The target was ribosomal protein S18 acetylase RimI, from bacteria.

Target sequence: MPIVRLGPQDGDRLRTLRLEALRDAPDAFGGTLEDAATRPADDWRRQLVDLATFFAVEEGRDVGMARAARHPSEPGTGELLSMWVAPAARGHGVGDALIAAIVDWARGEGLRRLVLDVGDANGPAVALYARNGFVATGNTGTLPPPRTHVREHQRARTL

Starting binder sequence: MEEEVTAEELLEEEQEELKKEAEKLKKEAKAAGMGDDDPEMIALKKAIREFVEEYLEEKKKKQ

Backbone model:
Amino acid sequence: MPIVRLGPQDGDRLRTLRLEALRDAPDAFGGTLEDAATRPADDWRRQLVDLATFFAVEEGRDVGMARAARHPSEPGTGELLSMWVAPAARGHGVGDALIAAIVDWARGEGLRRLVLDVGDANGPAVALYARNGFVATGNTGTLPPPRTHVREHQRARTL
Amino acid sequence: MEEEVTAEELLEEEQEELKKEAEKLKKEAKAAGMGDDDPEMIALKKAIREFVEEYLEEKKKKQ
């Protein structure tokens, strides 16, 4: 399974898959389809500068993504976000490959820990993270308004 | 002798205070409707990270 890291010139590629992810799973992400669809090209480029962005490619098609960054206030910790696998590619190990790529990135950054938030109702994602060594930390939250009814738990993995 | 022990304790306290302030800013942005993957939140988190890293690095160099 090829995993590729996108660069700042790949803004259109990011936009395309991000919109597909938001159409497929609107409650899996803090952002909304309407907001993402109206953003200018320079905004997508900046996102690629600010986050490490990884795409999974299967038979020449982009079928999954995940992003990572160093944590804003916990030195040595990274954040994993924006995990998505296209429905047709589920069950092929795509999520596992994306996590492995982010773990490699985090180790190259000298990080000792990765954290993420995942919705309580997202059983497949919870199972993916659990088998990849992410355990619940006890920290909870919700999506932002107006979806504050969507509960999330933080999970963490030591590197 | 006491200053060296105290300085290490003060640095740790300052790091924890910076973490608390950063979490407060993130919570306020989320309450205003920003999700973790919104570009505005991404930019805020980057700005916070750069400030925290620079501040702590400056404090270590003065030690």

All structures and binding effects described here were computed, and only experiments could confirm them.

Round 1 tested R49K, which scored below the starting design. Like the original arginine, binder Lys49 packed against target Arg70 and Pro72, and it no longer crowded the positive charge of Arg70. However, binder Glu53 lost its salt bridge to Arg70 and binder Lys46 lost its packing on target Asp50, which may have outweighed that relief.

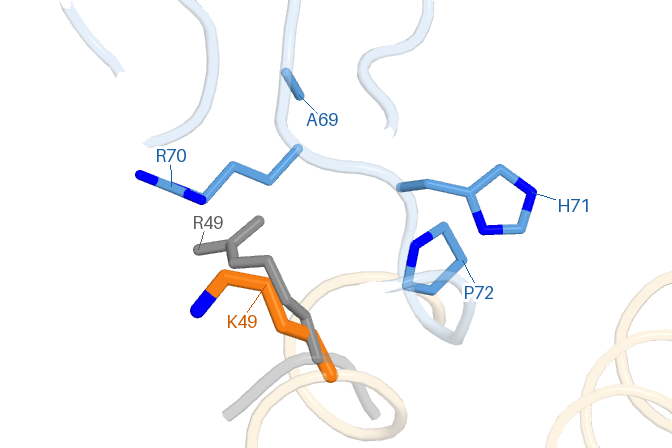
R49K near target Arg70 and Pro72, with the old side chain in gray, the new one in orange and target residues in blue. Here and below, any dashes link polar atoms that lie close in one sampled model; the text goes by what most predictions agree on, which may be fewer bonds.

In round 2, I42L was predicted to be neutral and was not kept. Leucine preserved the contact with target Leu51 and added one with Gln47, while binder Lys19 and Lys26 stopped packing on target Ser73 and Pro72, respectively. This site in the binder's second helix appeared to accept either aliphatic shape.

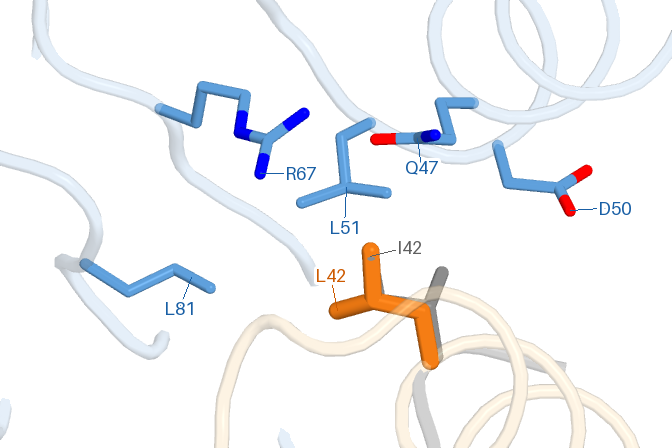
I42L beside target Gln47, Asp50 and Leu51.

Round 3 combined E23L, D38Y and R49E and scored far below the incumbent, still the starting design. Binder Asp38 had lain near target Asp35, and binder Arg49 near target Arg70, so the variant removed like-charge pairings. It nevertheless could not be placed reliably on the target, and no single mutation could be blamed.

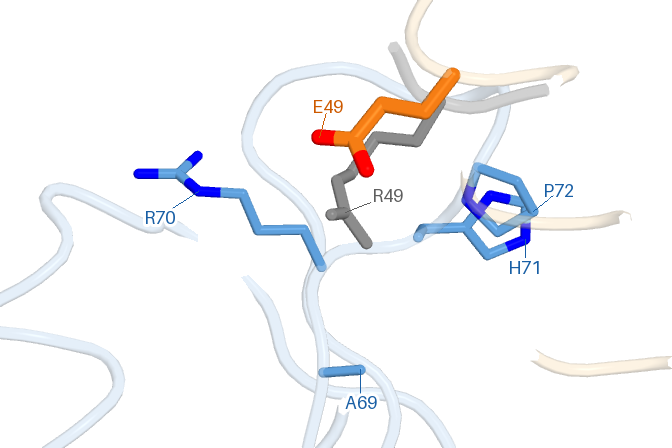
R49E with target Arg70, His71 and Pro72.

A31V, I48Q and E53L, in round 4, were together expected to reduce affinity sharply. No dependable complex emerged. Binder Ile48 had packed on target Pro72, and binder Glu53 had paired with target Arg70. Making the former polar and the latter uncharged plausibly weakened the hold on this stretch of the target, although neither change was isolated.

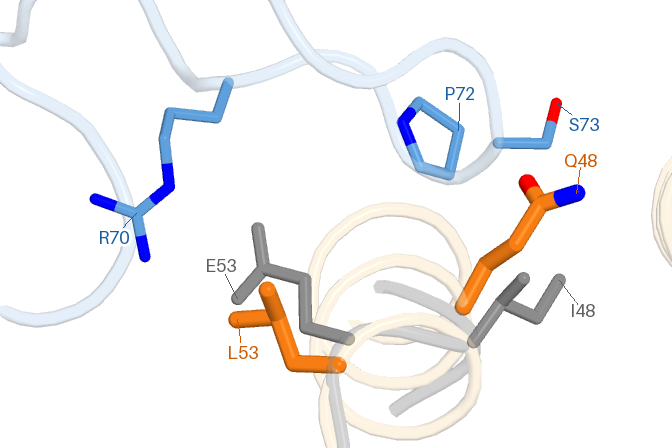
I48Q and E53L near target Arg70, Pro72 and Ser73, with the variant superposed on the earlier design's pose.

Round 5 introduced A22S, G35Y, D37Y and P39N, a set predicted to be strongly deleterious. The binding mode became uncertain. In the incumbent, binder Asp37 formed a salt bridge with target Arg18 and packed on Phe29, while binder Pro39 rested on target Arg39, Asp43 and Gln47. Losing the carboxylate, or crowding the binder's connecting loop with tyrosines, could have been responsible.

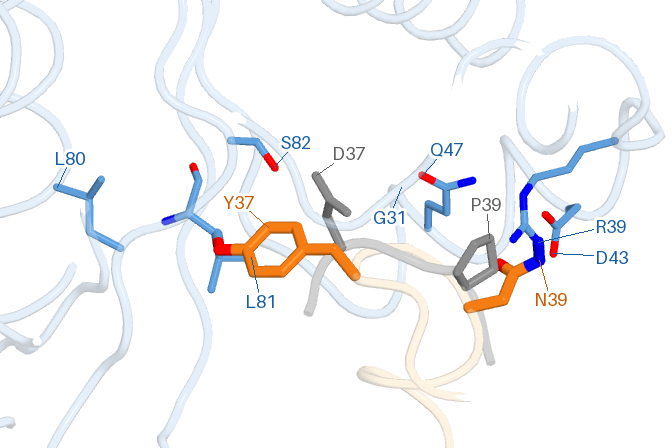
D37Y and P39N among target Gly31, Arg39, Asp43, Gln47 and Leu81.

The round 6 variant, with D37W, P39Q, K46R and V52W, also scored far below the incumbent and lacked a credible position on the target. Arginine could in principle have preserved the salt bridge from binder Lys46 to target Asp50, but tryptophan could not replace the charge of binder Asp37. The individual effects remained unresolved.

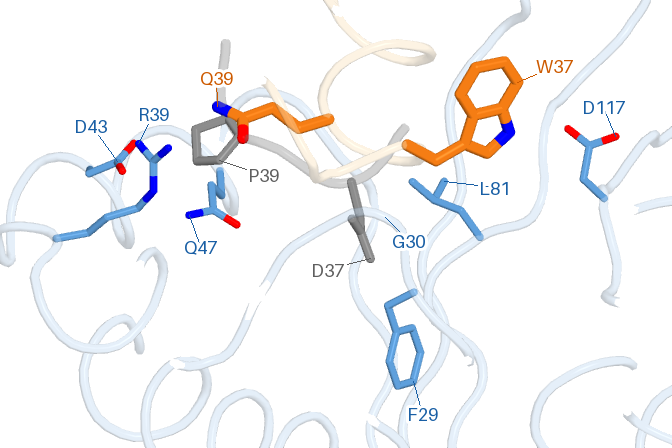
D37W and P39Q near target Phe29, Gly30, Arg39 and Gln47, with the variant superposed on the earlier design's pose.

Round 7 tested R49W alone, and it was expected to reduce affinity. The indole packed on target Arg70 and Pro72 without charge repulsion, yet the salt bridge from binder Glu53 to Arg70 disappeared, as it had with lysine. Binder Arg49 may therefore have helped to position this neighboring pair.

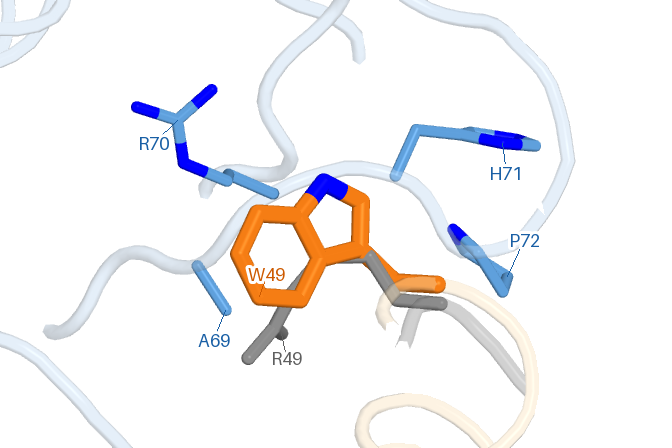
R49W against target Arg70 and Pro72.

In round 8, E4D, A31K, M34I and D36N together scored above the starting design, and this variant became the incumbent. Binder Asp36 had sat close to target Asp117, whereas the uncharged Asn36 only grazed that residue, Gly30 and Leu81. Next to it, binder Asp37 gained a backbone hydrogen bond to target Arg67 and packing on Leu81. Binder positions 31 and 34 stayed marginal to the interface, and position 4 stayed outside it. Relief of repulsion was a reasonable explanation, but D36N was not tested alone.

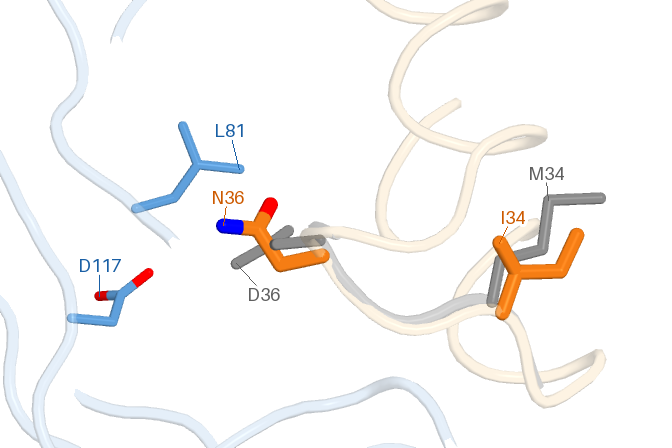
D36N and M34I, shown with target Leu81 and Asp117.

Round 9 added Q15V, L18Y, K31Y and D38Y, which were predicted to be highly deleterious. Binder residues 15, 18 and 31 had only brushed target Pro75, Ser73 and Pro145, respectively, and binder Asp38 had been near target Asp35. The aromatic replacements may have been too bulky, but without a trustworthy complex the cause was unclear.

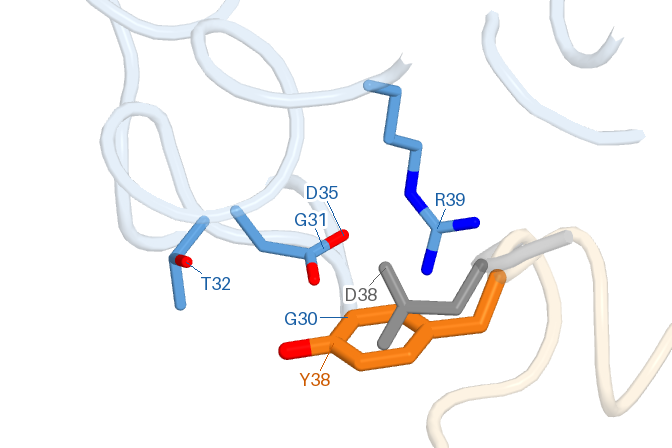
D38Y near target Gly30, Gly31, Asp35 and Arg39.

P39L, in round 10, scored about level with the incumbent and was not retained. At the start of the binder's second helix, leucine kept the contacts with target Asp43 and Gln47 and exchanged Arg39 for Arg46. Binder Asp37 also ceased to pack on target Leu81, so the packing seemed rearranged without net benefit.

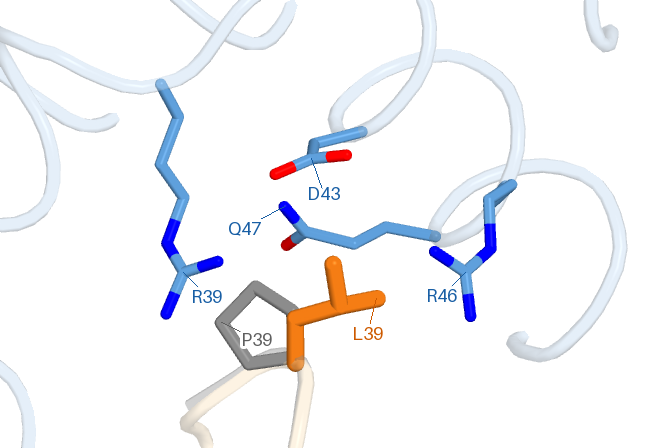
P39L beside target Arg39, Asp43, Arg46 and Gln47.

Round 11 tested V5L, which was predicted to be neutral and left the incumbent in place. Neither side chain made a lasting contact with the target from this position near the binder's N-terminus.

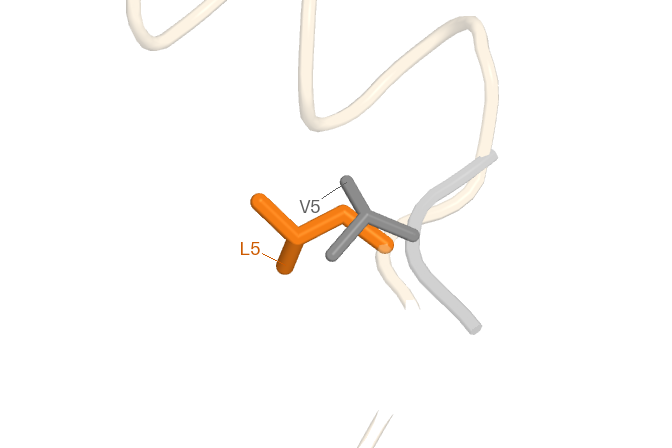
V5L, with no target residue close enough to be drawn.

In round 12, L18D was expected to reduce affinity substantially. Binder Leu18 had made only glancing contact with target Ser73, and aspartate made no persistent contact. Elsewhere, binder Asp37 gained contacts with target Phe29 and Gly30 but lost its backbone hydrogen bond to Arg67. Binder Lys30 and Ile42 also came away from target Leu143 and Asp50, respectively. Such distant changes suggested an indirect effect, perhaps because aspartate is a poor helix former and destabilized the binder's first helix.

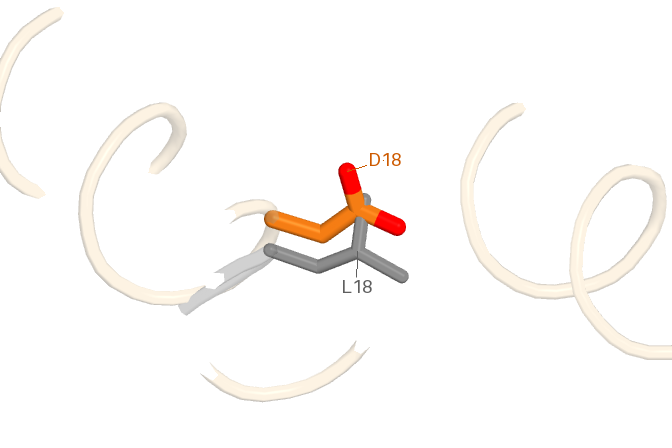
L18D, with no target residue near enough to be shown.

Round 13 combined D38T, P39L and K62E, which were predicted to be beneficial and were carried forward. Binder Thr38 lightly touched target Gly31 and Arg39, without the former repulsion from Asp35. Binder Leu39 packed as in round 10, and position 62 remained off the interface. Binder Asp37 gave up contacts with target Leu81 and Ser82 but packed on Gly30 and hydrogen bonded to its backbone. Since P39L alone had been neutral, removing the charge at binder position 38 was a likely contributor, though a role for K62E or the combination could not be excluded.

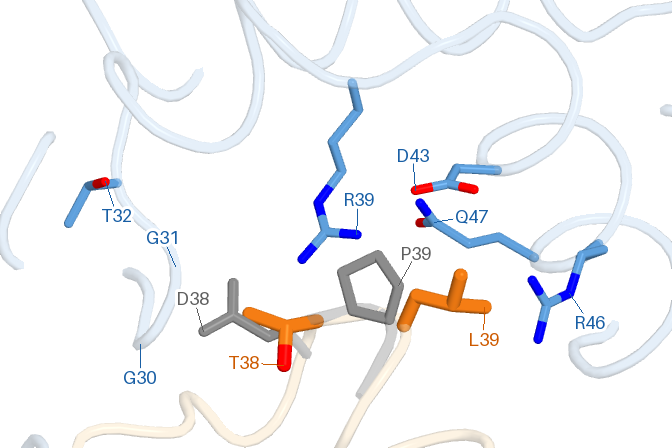
P39L and D38T with target Gly30, Gly31, Arg39, Asp43, Arg46 and Gln47.

K26V, in round 14, scored above the incumbent and replaced it. Binder Lys26 had by then only skimmed target His71, Pro72 and Glu79, and the shorter valine made no stable contact. The only new interaction was a like-charge approach of binder Glu23 to target Glu74, so the contacts did not explain the improvement.

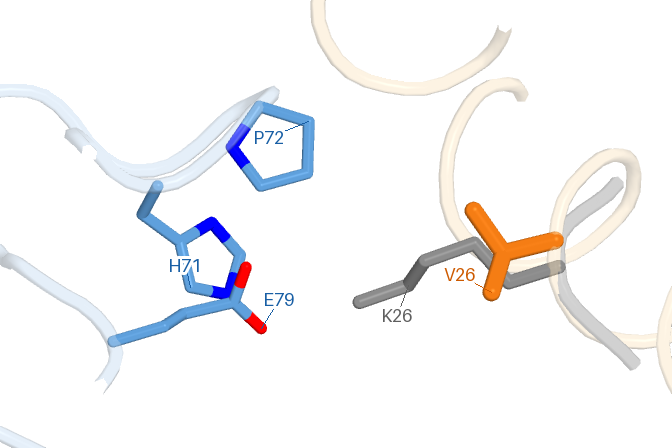
K26V near target His71, Pro72 and Glu79.

Round 15 introduced K19L, K31P and E53Y and scored far below the incumbent. Binder Leu19 packed on target Ser73 and Pro75 but could not keep the lysine's salt bridge to Glu74. Binder Tyr53 traded the salt bridge with target Arg70 for packing on Pro75 and a hydrogen bond to the His71 backbone. Binder Asp37 gained interactions with target Arg67 and Ser82, while binder Gln15 and Lys30 lost packing. The new contacts apparently did not make up for the lost charge pairs, and proline may also have distorted the binder's first helix.

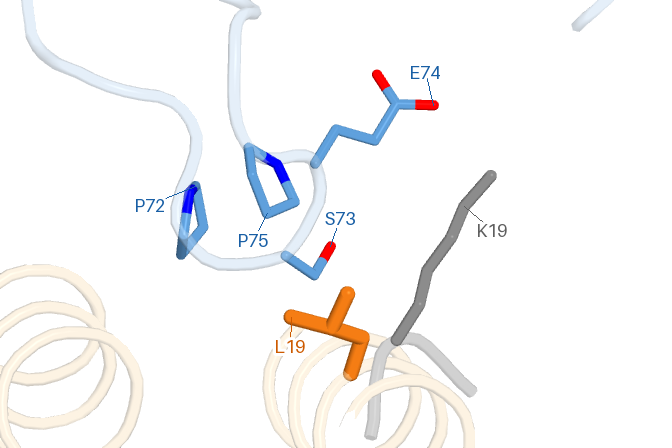
K19L beside target Ser73, Glu74 and Pro75.

In round 16, K19E, K31E, I34L and K45R were predicted to be strongly deleterious. Binder Arg45 kept the lysine's packing on target Pro72 and salt bridge to Glu79, and binder positions 31 and 34 remained peripheral. Binder Glu19, however, retained only the contact with target Ser73, and binder Glu53 lost its bridge to target Arg70. Binder Leu39 gained packing on target Arg39. As in round 15, the decline accompanied the loss of the Glu74 and Arg70 pairings, suggesting that they mattered.

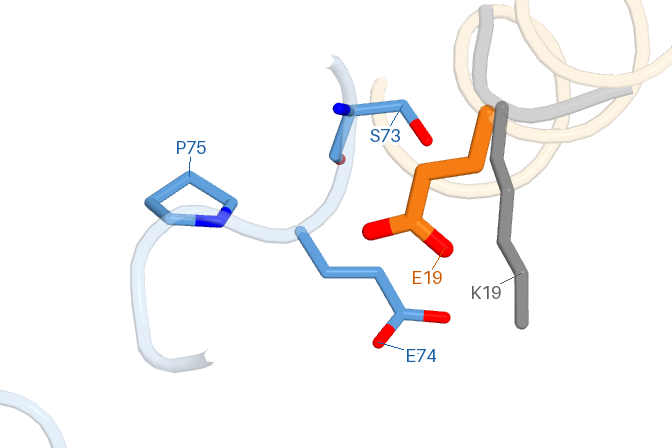
K19E near target Ser73, Glu74 and Pro75.

Round 17 tested D37P, L39E, R49K and E53K, which together were expected to reduce affinity greatly. The variant had no convincing bound arrangement. Proline removed the carboxylate of binder Asp37, which had paired with target Arg18 while the residue also hydrogen bonded to Gly30, Gly31 and Arg67. The other mutations put like charges near target Asp43 and Arg70 and repeated the unfavorable change of round 1. Any of these could have contributed.

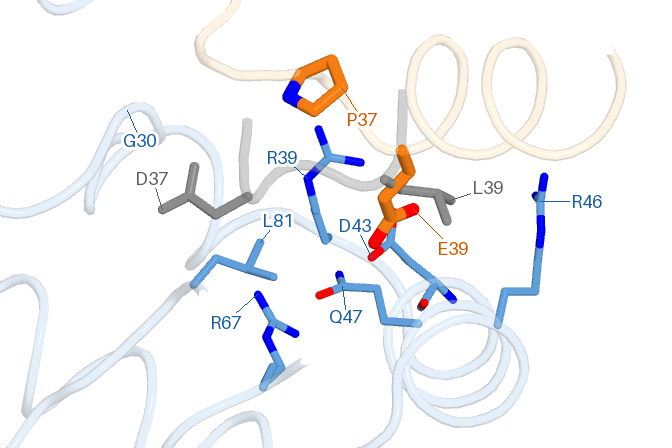
D37P and L39E near target Gly30, Arg39, Asp43, Arg46 and Arg67, with the variant superposed on the earlier design's pose.

The best design was that of round 14, carrying E4D, K26V, A31K, M34I, D36N, D38T, P39L and K62E. It scored far above the starting design, and its interface was predicted with confidence.

Final binder sequence: MEEDVTAEELLEEEQEELKKEAEKLVKEAKKAGIGNDTLEMIALKKAIREFVEEYLEEKKKEQ

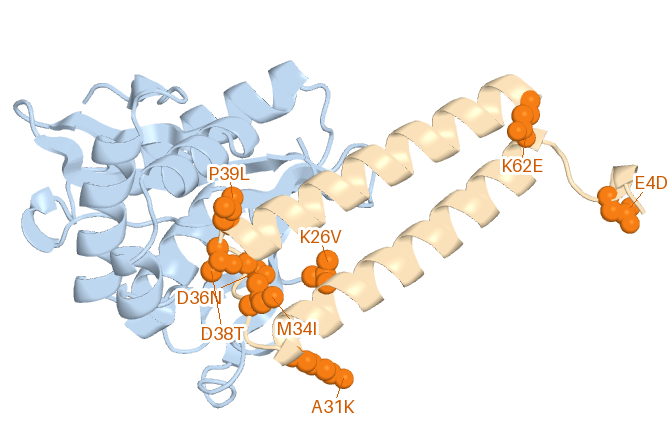
The whole final complex, with the target in pale blue, the binder in pale orange and side chains that differ from the start as orange spheres.

Overall, the predictions favored a binder that matched the target's scattered charges. The design placed acidic residues at binder positions 37, 40 and 53, facing target Arg18, Arg39 and Arg70, and lysines at 19, 45 and 46, facing target Glu74, Glu79 and Asp50. Nonpolar side chains at binder positions 39 and 42 covered the target surface from Asp43 to Leu51, with some latitude in shape. Binder Ile48 and Arg49 rested on target Pro72, and arginine was preferred at 49 despite the nearby positive charge. Binder Lys30 held target Thr142 to Pro144.

In the binder's loop, the predictions favored keeping Asp37 between small, uncharged polar residues at 36 and 38, which avoided repulsion from target Asp117 and Asp35. They also preferred valine to lysine at binder position 26. They disfavored aspartate in place of binder Leu18, and lysine or tryptophan in place of binder Arg49. On the weaker evidence of combined mutations, they also argued against aromatic residues in the loop and against replacing binder Lys19, Asp37 or Glu53.